Scientist: The target is a transcriptional coactivator p15 (PC4) C-terminal domain-containing protein from Planctomycetia.

Target sequence: MTKESNENNQPVKKFRLRGISASVFENKTEKGQTFFKVTVSRSYKDGKGFKSTNTFSRDDLPMLSEVTTAAWREILKRESEQPASE

Starting nanobody, numbered sequentially along the chain: EVQLVESGGGVVQPGGSLRLSCAASGFSISPRSLYWYRQAAGIERELIASITVDGTTHYVDSVKGRFTISRDNSENTMYLQMNSLRAEDTGLYYCAAFLLIPDDTPPNLPDEYWGQGTLVTVSS

Predicted complex (target, then binder):
């Protein structure tokens, strides 16, 4: 579960592959510097509907690797688009 | 007709080689990660190899060094080269193509396709 830092923080980008997701969140330090965090989850269906978990089977892991790589590249892209601070 | 079709399965002796093909029609493999699964008799289907959109590969240890997954987006086809085959490699081999969704909006495209399987038998 994403640690939502006391506000209604929404991801700036989400990547999904067959129910496996990586969500990218933008945060700021006390001095206003931007940094990014990622949460990962797997959605699954039980008798009452869709649920999410932070646990993954062996066969989920290549897909988890792919979505986390996509999140990493997204963060690098966003960092390169940031102007120099101050 | 929208489908994935495996070919190249057959009977081979231990130590032999086979090359499986997985051809897509009616959709493009380009935006999709591609996977090979196998199912031996009495066992659940297991993932054995994958290749991402950008060409990064993963293998289970039991096939690493012997099997090679590849993709050819211009031919809309993926392959599994199987060398040094062993009796435990016997089974049905399925290909799959899954779509990586890069935003919150649900796609208008199916997010997974599966082939019907091709049989590989490794026996003396």
């Amino acid at each position: 579960m994403t640690k939502e830092s006391n506000e209604n923080n929404q991801p700036v980008k989400k990547f999904r592959l067959r129910g496996i997701s990586a969500s990218v969140f933008e945060n700021k330090t006390e001095k206003g510097q931007t940094f990014f965090k990622v949460t990962v989850s797997r959605s699954y269906k039980d008798g009452k509907g869709f649920k999410s978990t932070n646990t993954f089977s062996r066969d989920d892991l290549p897909m988890l690797s792919e979505v986390t790589t996509a999140a990493w590249r997204e963060i690098l892209k966003r960092e390169s688009e940031q102007p120099a601070s101050e | 007709e929208v489908q994935l079709v495996e070919s190249g399965g057959g009977v081979v002796q231990p130590g032999g080689s086979l090359r499986l093909s997985c051809a897509a029609s009616g959709f493009s493999i380009s935006p999709r990660s591609l996977y090979w699964y196998r199912q031996a008799a009495g066992i659940e289907r297991e993932l054995i190899a994958s290749i991402t959109v950008d060409g990064t590969t993963h293998y289970v240890d039991s096939v690493k060094g012997r099997f090679t997954i590849s993709r050819d987006n211009s031919e809309n086809t993926m392959y599994l080269q199987m060398n040094s085959l062993r009796a435990e490699d016997t089974g049905l081999y399925y290909c799959a193509a899954f779509l990586l969704i890069p935003d919150d909006t649900p796609p208008n495209l199916p997010d997974e396709y599966w082939g019907q399987g091709t049989l590989v038998t490794v026996s003396s």

Colleague: Every structure and binding outcome here comes from computation rather than experiment.

Scientist: Is T52N with L100N an upgrade over the starting nanobody for binding?

Colleague: No, it's a large predicted downgrade. In the parent, meaning the best design so far, the binder's T52 in CDR2 rests against target E66, and its L100 in CDR3 against target L17. The variant has no reliable pose. A polar asparagine plausibly suits that hydrophobic leucine contact poorly, but either substitution could contribute.

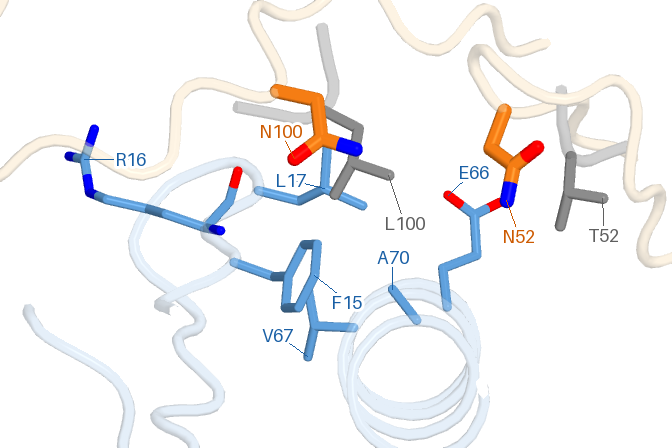
L100N and T52N near target F15, L17, E66, V67 and A70, with old side chains gray, new ones orange and target residues blue. Here and below, any dashes link polar atoms that lie close in one sampled model; the text counts only contacts that most of the models share.

Scientist: How would you classify the effect of D103E with N108D on binding: increased, decreased or unchanged?

Colleague: Essentially unchanged in the prediction, so the parent stays. Binder E103 keeps the backbone hydrogen bond to target K14, and its longer side chain lies against K14 and R16, forming a salt bridge with the latter. Binder Y35 gains a hydrogen bond to target E66, while position 108 makes no lasting contact either way. The contacts don't explain the lack of improvement.

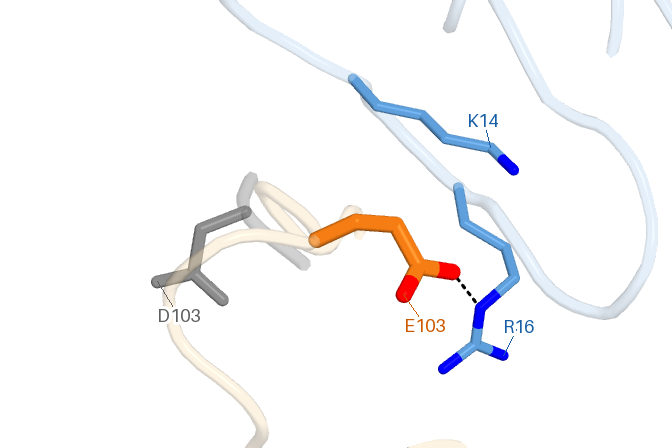
D103E beside target K14 and R16.

Scientist: With L100V, would the binder hold the target more firmly?

Colleague: No, less firmly, as modelled. The binder's leucine touches target L17, whereas the valine design can't be placed with confidence. Valine is still hydrophobic but is shorter and branches nearer the backbone, which suggests that reach and shape matter here.

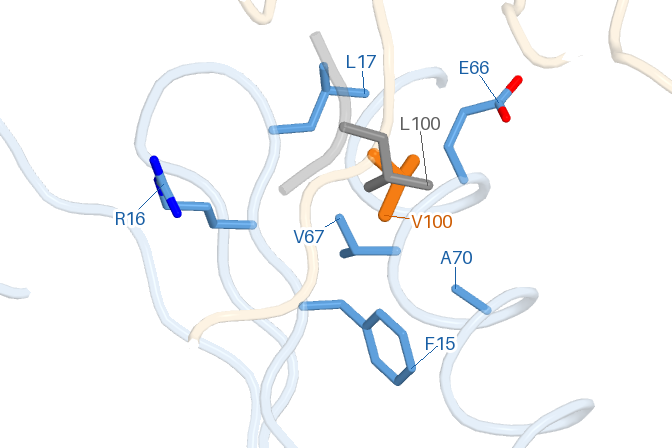
L100V among target F15, L17, E66, V67 and A70.

Scientist: Is E112W an upgrade over the parent?

Colleague: No, it's predicted to be a large downgrade. Binder E112 in CDR3 forms a salt bridge with R18 in a target loop. The new pose is uncertain, but a bulky, neutral tryptophan cannot supply that charge pairing, which is a likely reason for the loss.

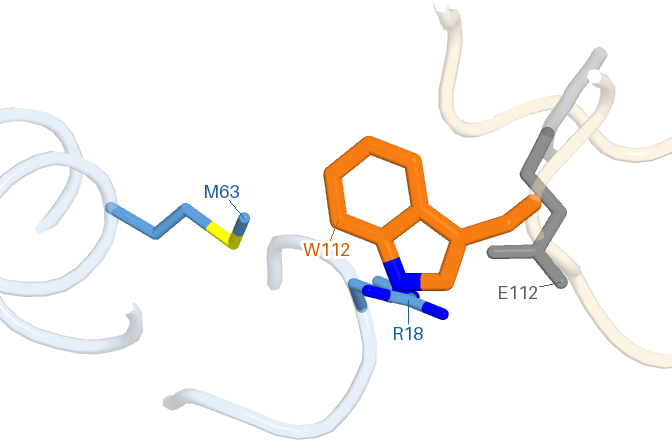
E112W near target R18 and M63, with the variant laid onto the parent's pose.

Scientist: Does S33H with F98M leave binding increased, decreased or unchanged?

Colleague: Predicted binding is decreased. The parent's S33 in CDR1 hydrogen-bonds to target E66, and its F98 in CDR3 sits against target R18 and M63. No dependable pose emerges for the variant. Histidine may crowd the serine's site, or methionine may replace the flat ring poorly.

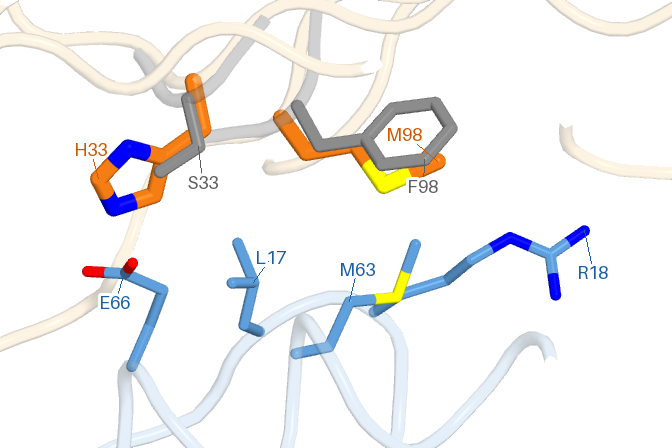
F98M and S33H with target L17, R18, M63 and E66.

Scientist: Would Y35R give the binder a firmer hold?

Colleague: No, the expected hold is weaker. Binder Y35 leans on M63 in a target helix, and the arginine design has no trustworthy placement. An aromatic ring probably suits that nonpolar methionine better than a charged group does, even with the target's acidic E66 nearby.

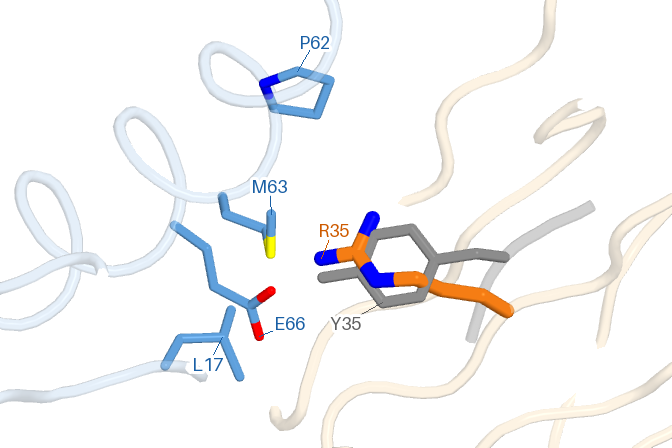
Y35R near target L17, P62, M63 and E66.

Scientist: Is L100N paired with D103E an upgrade?

Colleague: No, it's a steep computed downgrade. The parent's L100 contacts target L17 and its D103 backbone bonds to target K14, but the variant's contacts are unresolved. Since D103E is tolerated alongside N108D, and changing L100 alone to valine hurts, suspicion falls on losing the leucine.

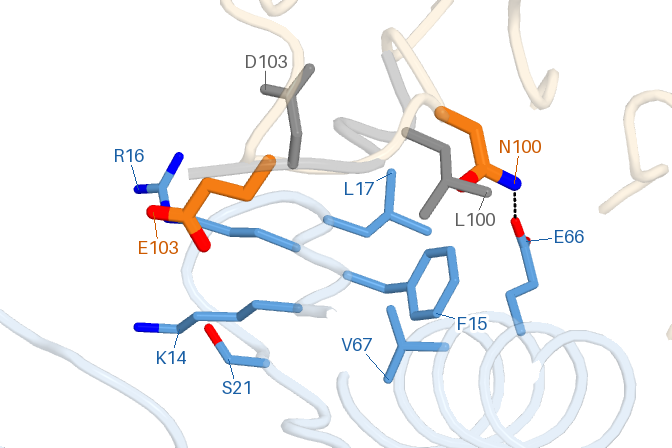
L100N and D103E with target residues including K14, F15, R16, L17 and E66.

Scientist: How would you classify the effect of S33A with L99F?

Colleague: Binding is predicted to be greatly decreased. Alanine lacks the hydroxyl that binder S33 offers target E66. Binder L99 only grazes target R16 and L17, though a larger ring there might disturb CDR3. With both substitutions together and no reliable pose, the cause stays open.

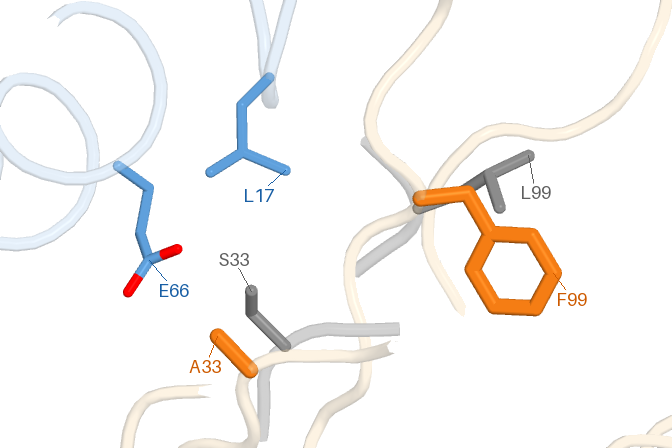
S33A and L99F near target L17 and E66.

Scientist: Would the binder hold on more firmly with Y35I and F98W?

Colleague: No, far less firmly, by prediction. The parent's Y35 and F98 both lie against target M63, and F98 also meets target R18. The variant can't be confidently positioned. Removing one ring while enlarging the other may spoil their shared fit around the methionine.

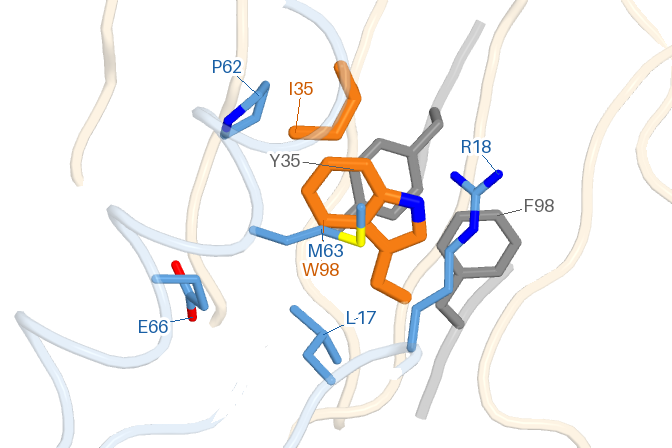
F98W and Y35I among target L17, R18, P62, M63 and E66.

Scientist: Is P31T with D103G an upgrade for binding?

Colleague: No, it's a predicted downgrade. Binder P31 has no persistent target contact, while binder D103 pairs backbone to backbone with K14 on a target strand. Glycine could keep that bond in principle, but the new pose is unclear. Adding glycine or removing proline might leave a loop too flexible.

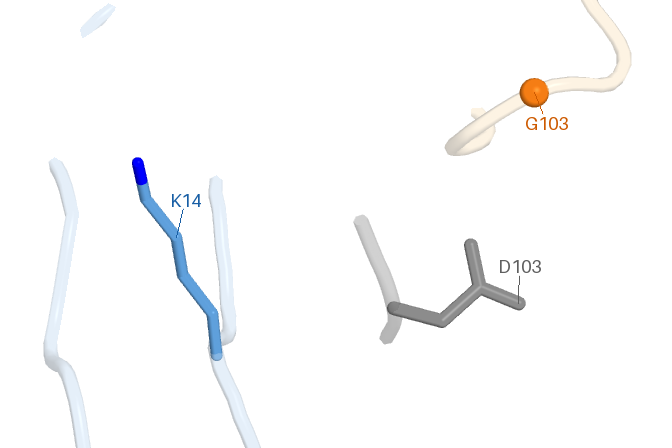
D103G beside target K14, with the variant overlaid on the parent's pose.

Scientist: With D54Y and F98S, is binding increased, decreased or unchanged?

Colleague: Decreased, as computed, so the starting nanobody is still the parent. Tyrosine removes the charge that pairs binder D54 with target R73, and serine removes the ring covering target R18 and M63. Either loss could matter, and there is no dependable pose to help distinguish them.

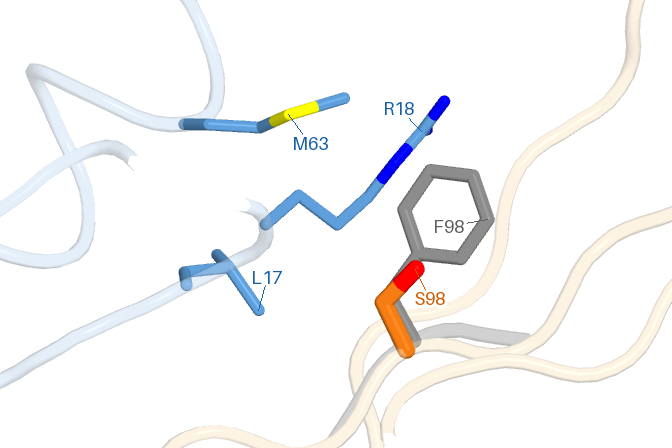
F98S near target L17, R18 and M63.

Scientist: With H58R, would the binder grip the target more firmly?

Colleague: Yes, more firmly in the prediction, and this design becomes the parent. The binder's H58 in CDR2 only brushes target P62. Arginine settles against that proline and hydrogen-bonds to target S65. Its length probably lets it reach a helical surface that histidine hardly engages.

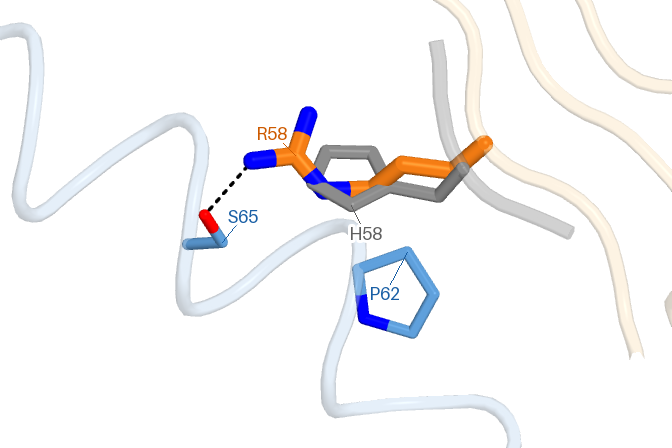
H58R beside target P62 and S65.

Scientist: Is R32Y with D111E an upgrade over this parent?

Colleague: Yes, it's a predicted upgrade, and both substitutions carry forward. Binder position 32 has no stable target contact before or after, and position 111 keeps its salt bridge to target R16. Elsewhere, binder L100 gains contact with target E66. CDR3 may sit a little differently, but neither substitution can take the credit alone.

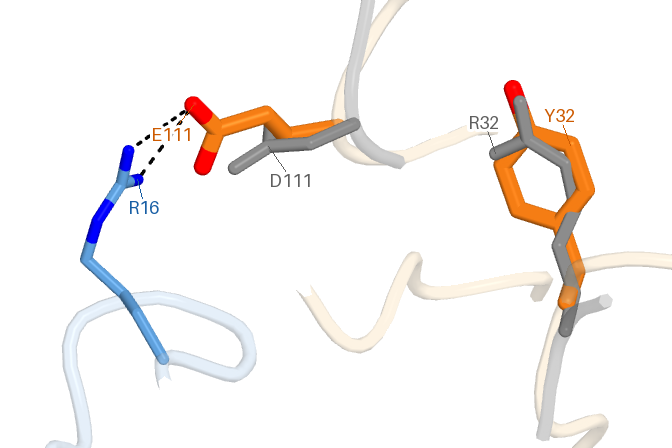
D111E and R32Y shown with target R16.

Scientist: How would you classify T52S together with D103E?

Colleague: Predicted binding is increased, making this the parent. Binder S52 still rests on target E66. Binder E103 keeps its backbone bond to target K14, adding packing against K14 and R16 and a salt bridge to R16. Binder D104 now lies against target K13 and pairs with its charge, although binder I101 stops packing against target R16 and binder P102 loses a backbone hydrogen bond to target K13. The added charge pairs may help, but the earlier D103E design is neutral, so T52S or the changed parent may matter too.

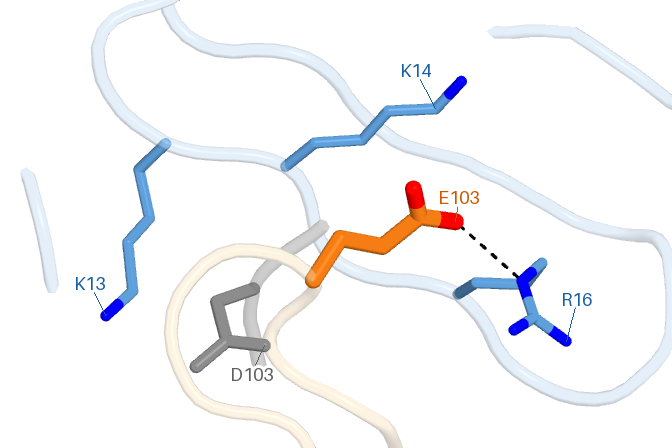
D103E with target K13, K14 and R16.

Scientist: Would L99E with I101E make the binder hold on more firmly?

Colleague: No, the modelled hold is far weaker. The parent's L99 lightly touches target R16 and L17, and its I101 shares a backbone hydrogen bond with R16. The variant has no credible pose. Although that target strand is basic, more glutamates in an already acidic CDR3 may repel their neighbors or remove hydrophobic support for the loop.

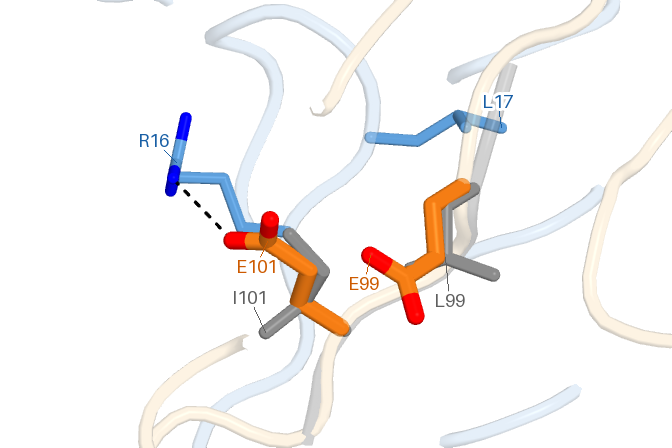
I101E and L99E near target R16 and L17.

Scientist: Is S52Y with I101M an upgrade?

Colleague: No, it's a large downgrade in predicted binding. Binder Y52 retains contact with target E66 and adds a hydrogen bond to the backbone of target P62. Binder M101 keeps the backbone bond to target R16 and also nestles against it. These contacts don't explain the drop, though accommodating a bulky tyrosine might cause strain.

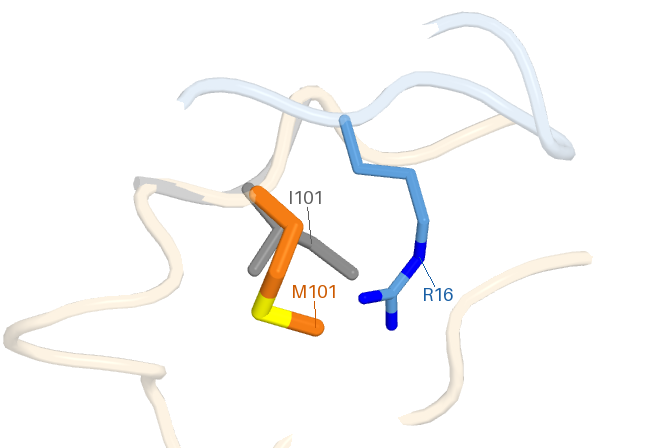
I101M beside target R16.

Scientist: Does Y35M with E112W increase binding, decrease it or leave it unchanged?

Colleague: It decreases computed binding. Binder M35 still meets target M63 but loses the tyrosine's hydrogen bond to target E66. Binder W112 gives up the salt bridge to target R18 and finds no lasting contact. The binder's F98 also leaves target M63, and its L100 leaves target F15 and E66. New contacts from binder S33, Y37 and S52, to target L17, R18 and E66 respectively, apparently don't compensate.

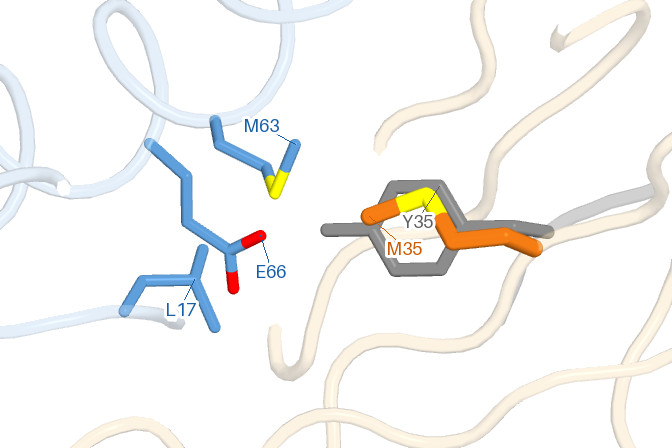
Y35M near target L17, M63 and E66.

Scientist: With L99K and E103D, would the binder hold more firmly?

Colleague: No, less firmly, as predicted. Binder K99 skims target R16 and L17, as leucine does. The shorter D103 keeps its backbone bond to target K14 but loses the packing against K14 and R16 and the R16 salt bridge. Lost reach is a plausible cause, though a lysine near the target's arginine could also be unfavorable.

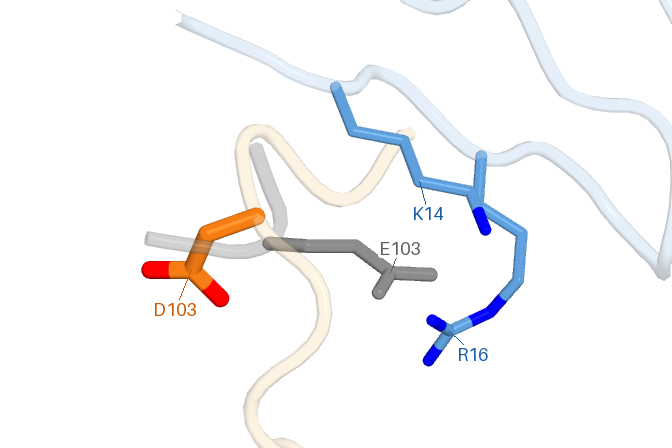
E103D beside target K14 and R16.

Scientist: Which design ranks best overall?

Colleague: The one carrying R32Y, T52S, H58R, D103E and D111E. Its predicted binding is far better than the starting nanobody's, and its interface is modelled with confidence.

Its sequence is: EVQLVESGGGVVQPGGSLRLSCAASGFSISPYSLYWYRQAAGIERELIASISVDGTTRYVDSVKGRFTISRDNSENTMYLQMNSLRAEDTGLYYCAAFLLIPEDTPPNLPEEYWGQGTLVTVSS

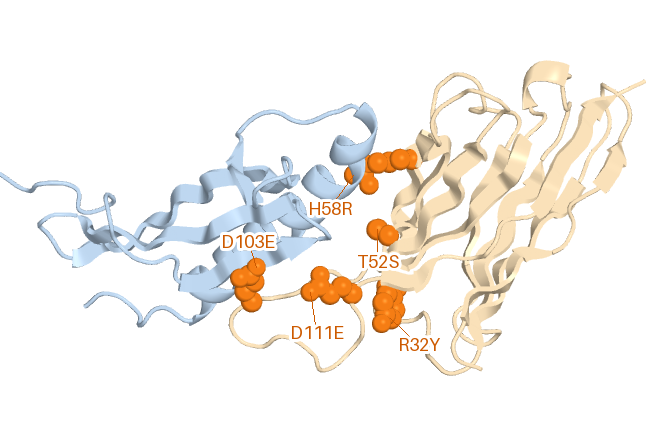
The whole final complex, with the target pale blue, the binder pale orange and side chains that differ from the start as orange spheres.

Scientist: What does this target want from a binder?

Colleague: The predictions favor a CDR3 that pairs with the target's strand through the backbones of binder I101 and E103, with acidic side chains placed to meet basic ones. Binder D104 meets target K13, binder E103 and E111 meet target R16, and binder E112 meets target R18. Outside that loop, binder E46 and D54 pair with the target's R58 and R73.

They also favor leucine at binder position 100, which ends up against target F15, E66, V67 and A70, and the rings of binder Y35 and F98 on target M63. Small hydroxyl-bearing residues at binder positions 33 and 52 suit target E66, while the binder's L47 and long R58 cover target P62.

They disfavor shortening binder L100 or making it polar, putting arginine at 35, and trading E112 for tryptophan. Designs that replace F98, put charges at 99 or 101, or add bulk at 33 or 52 also fare worse, though that evidence comes only from paired substitutions.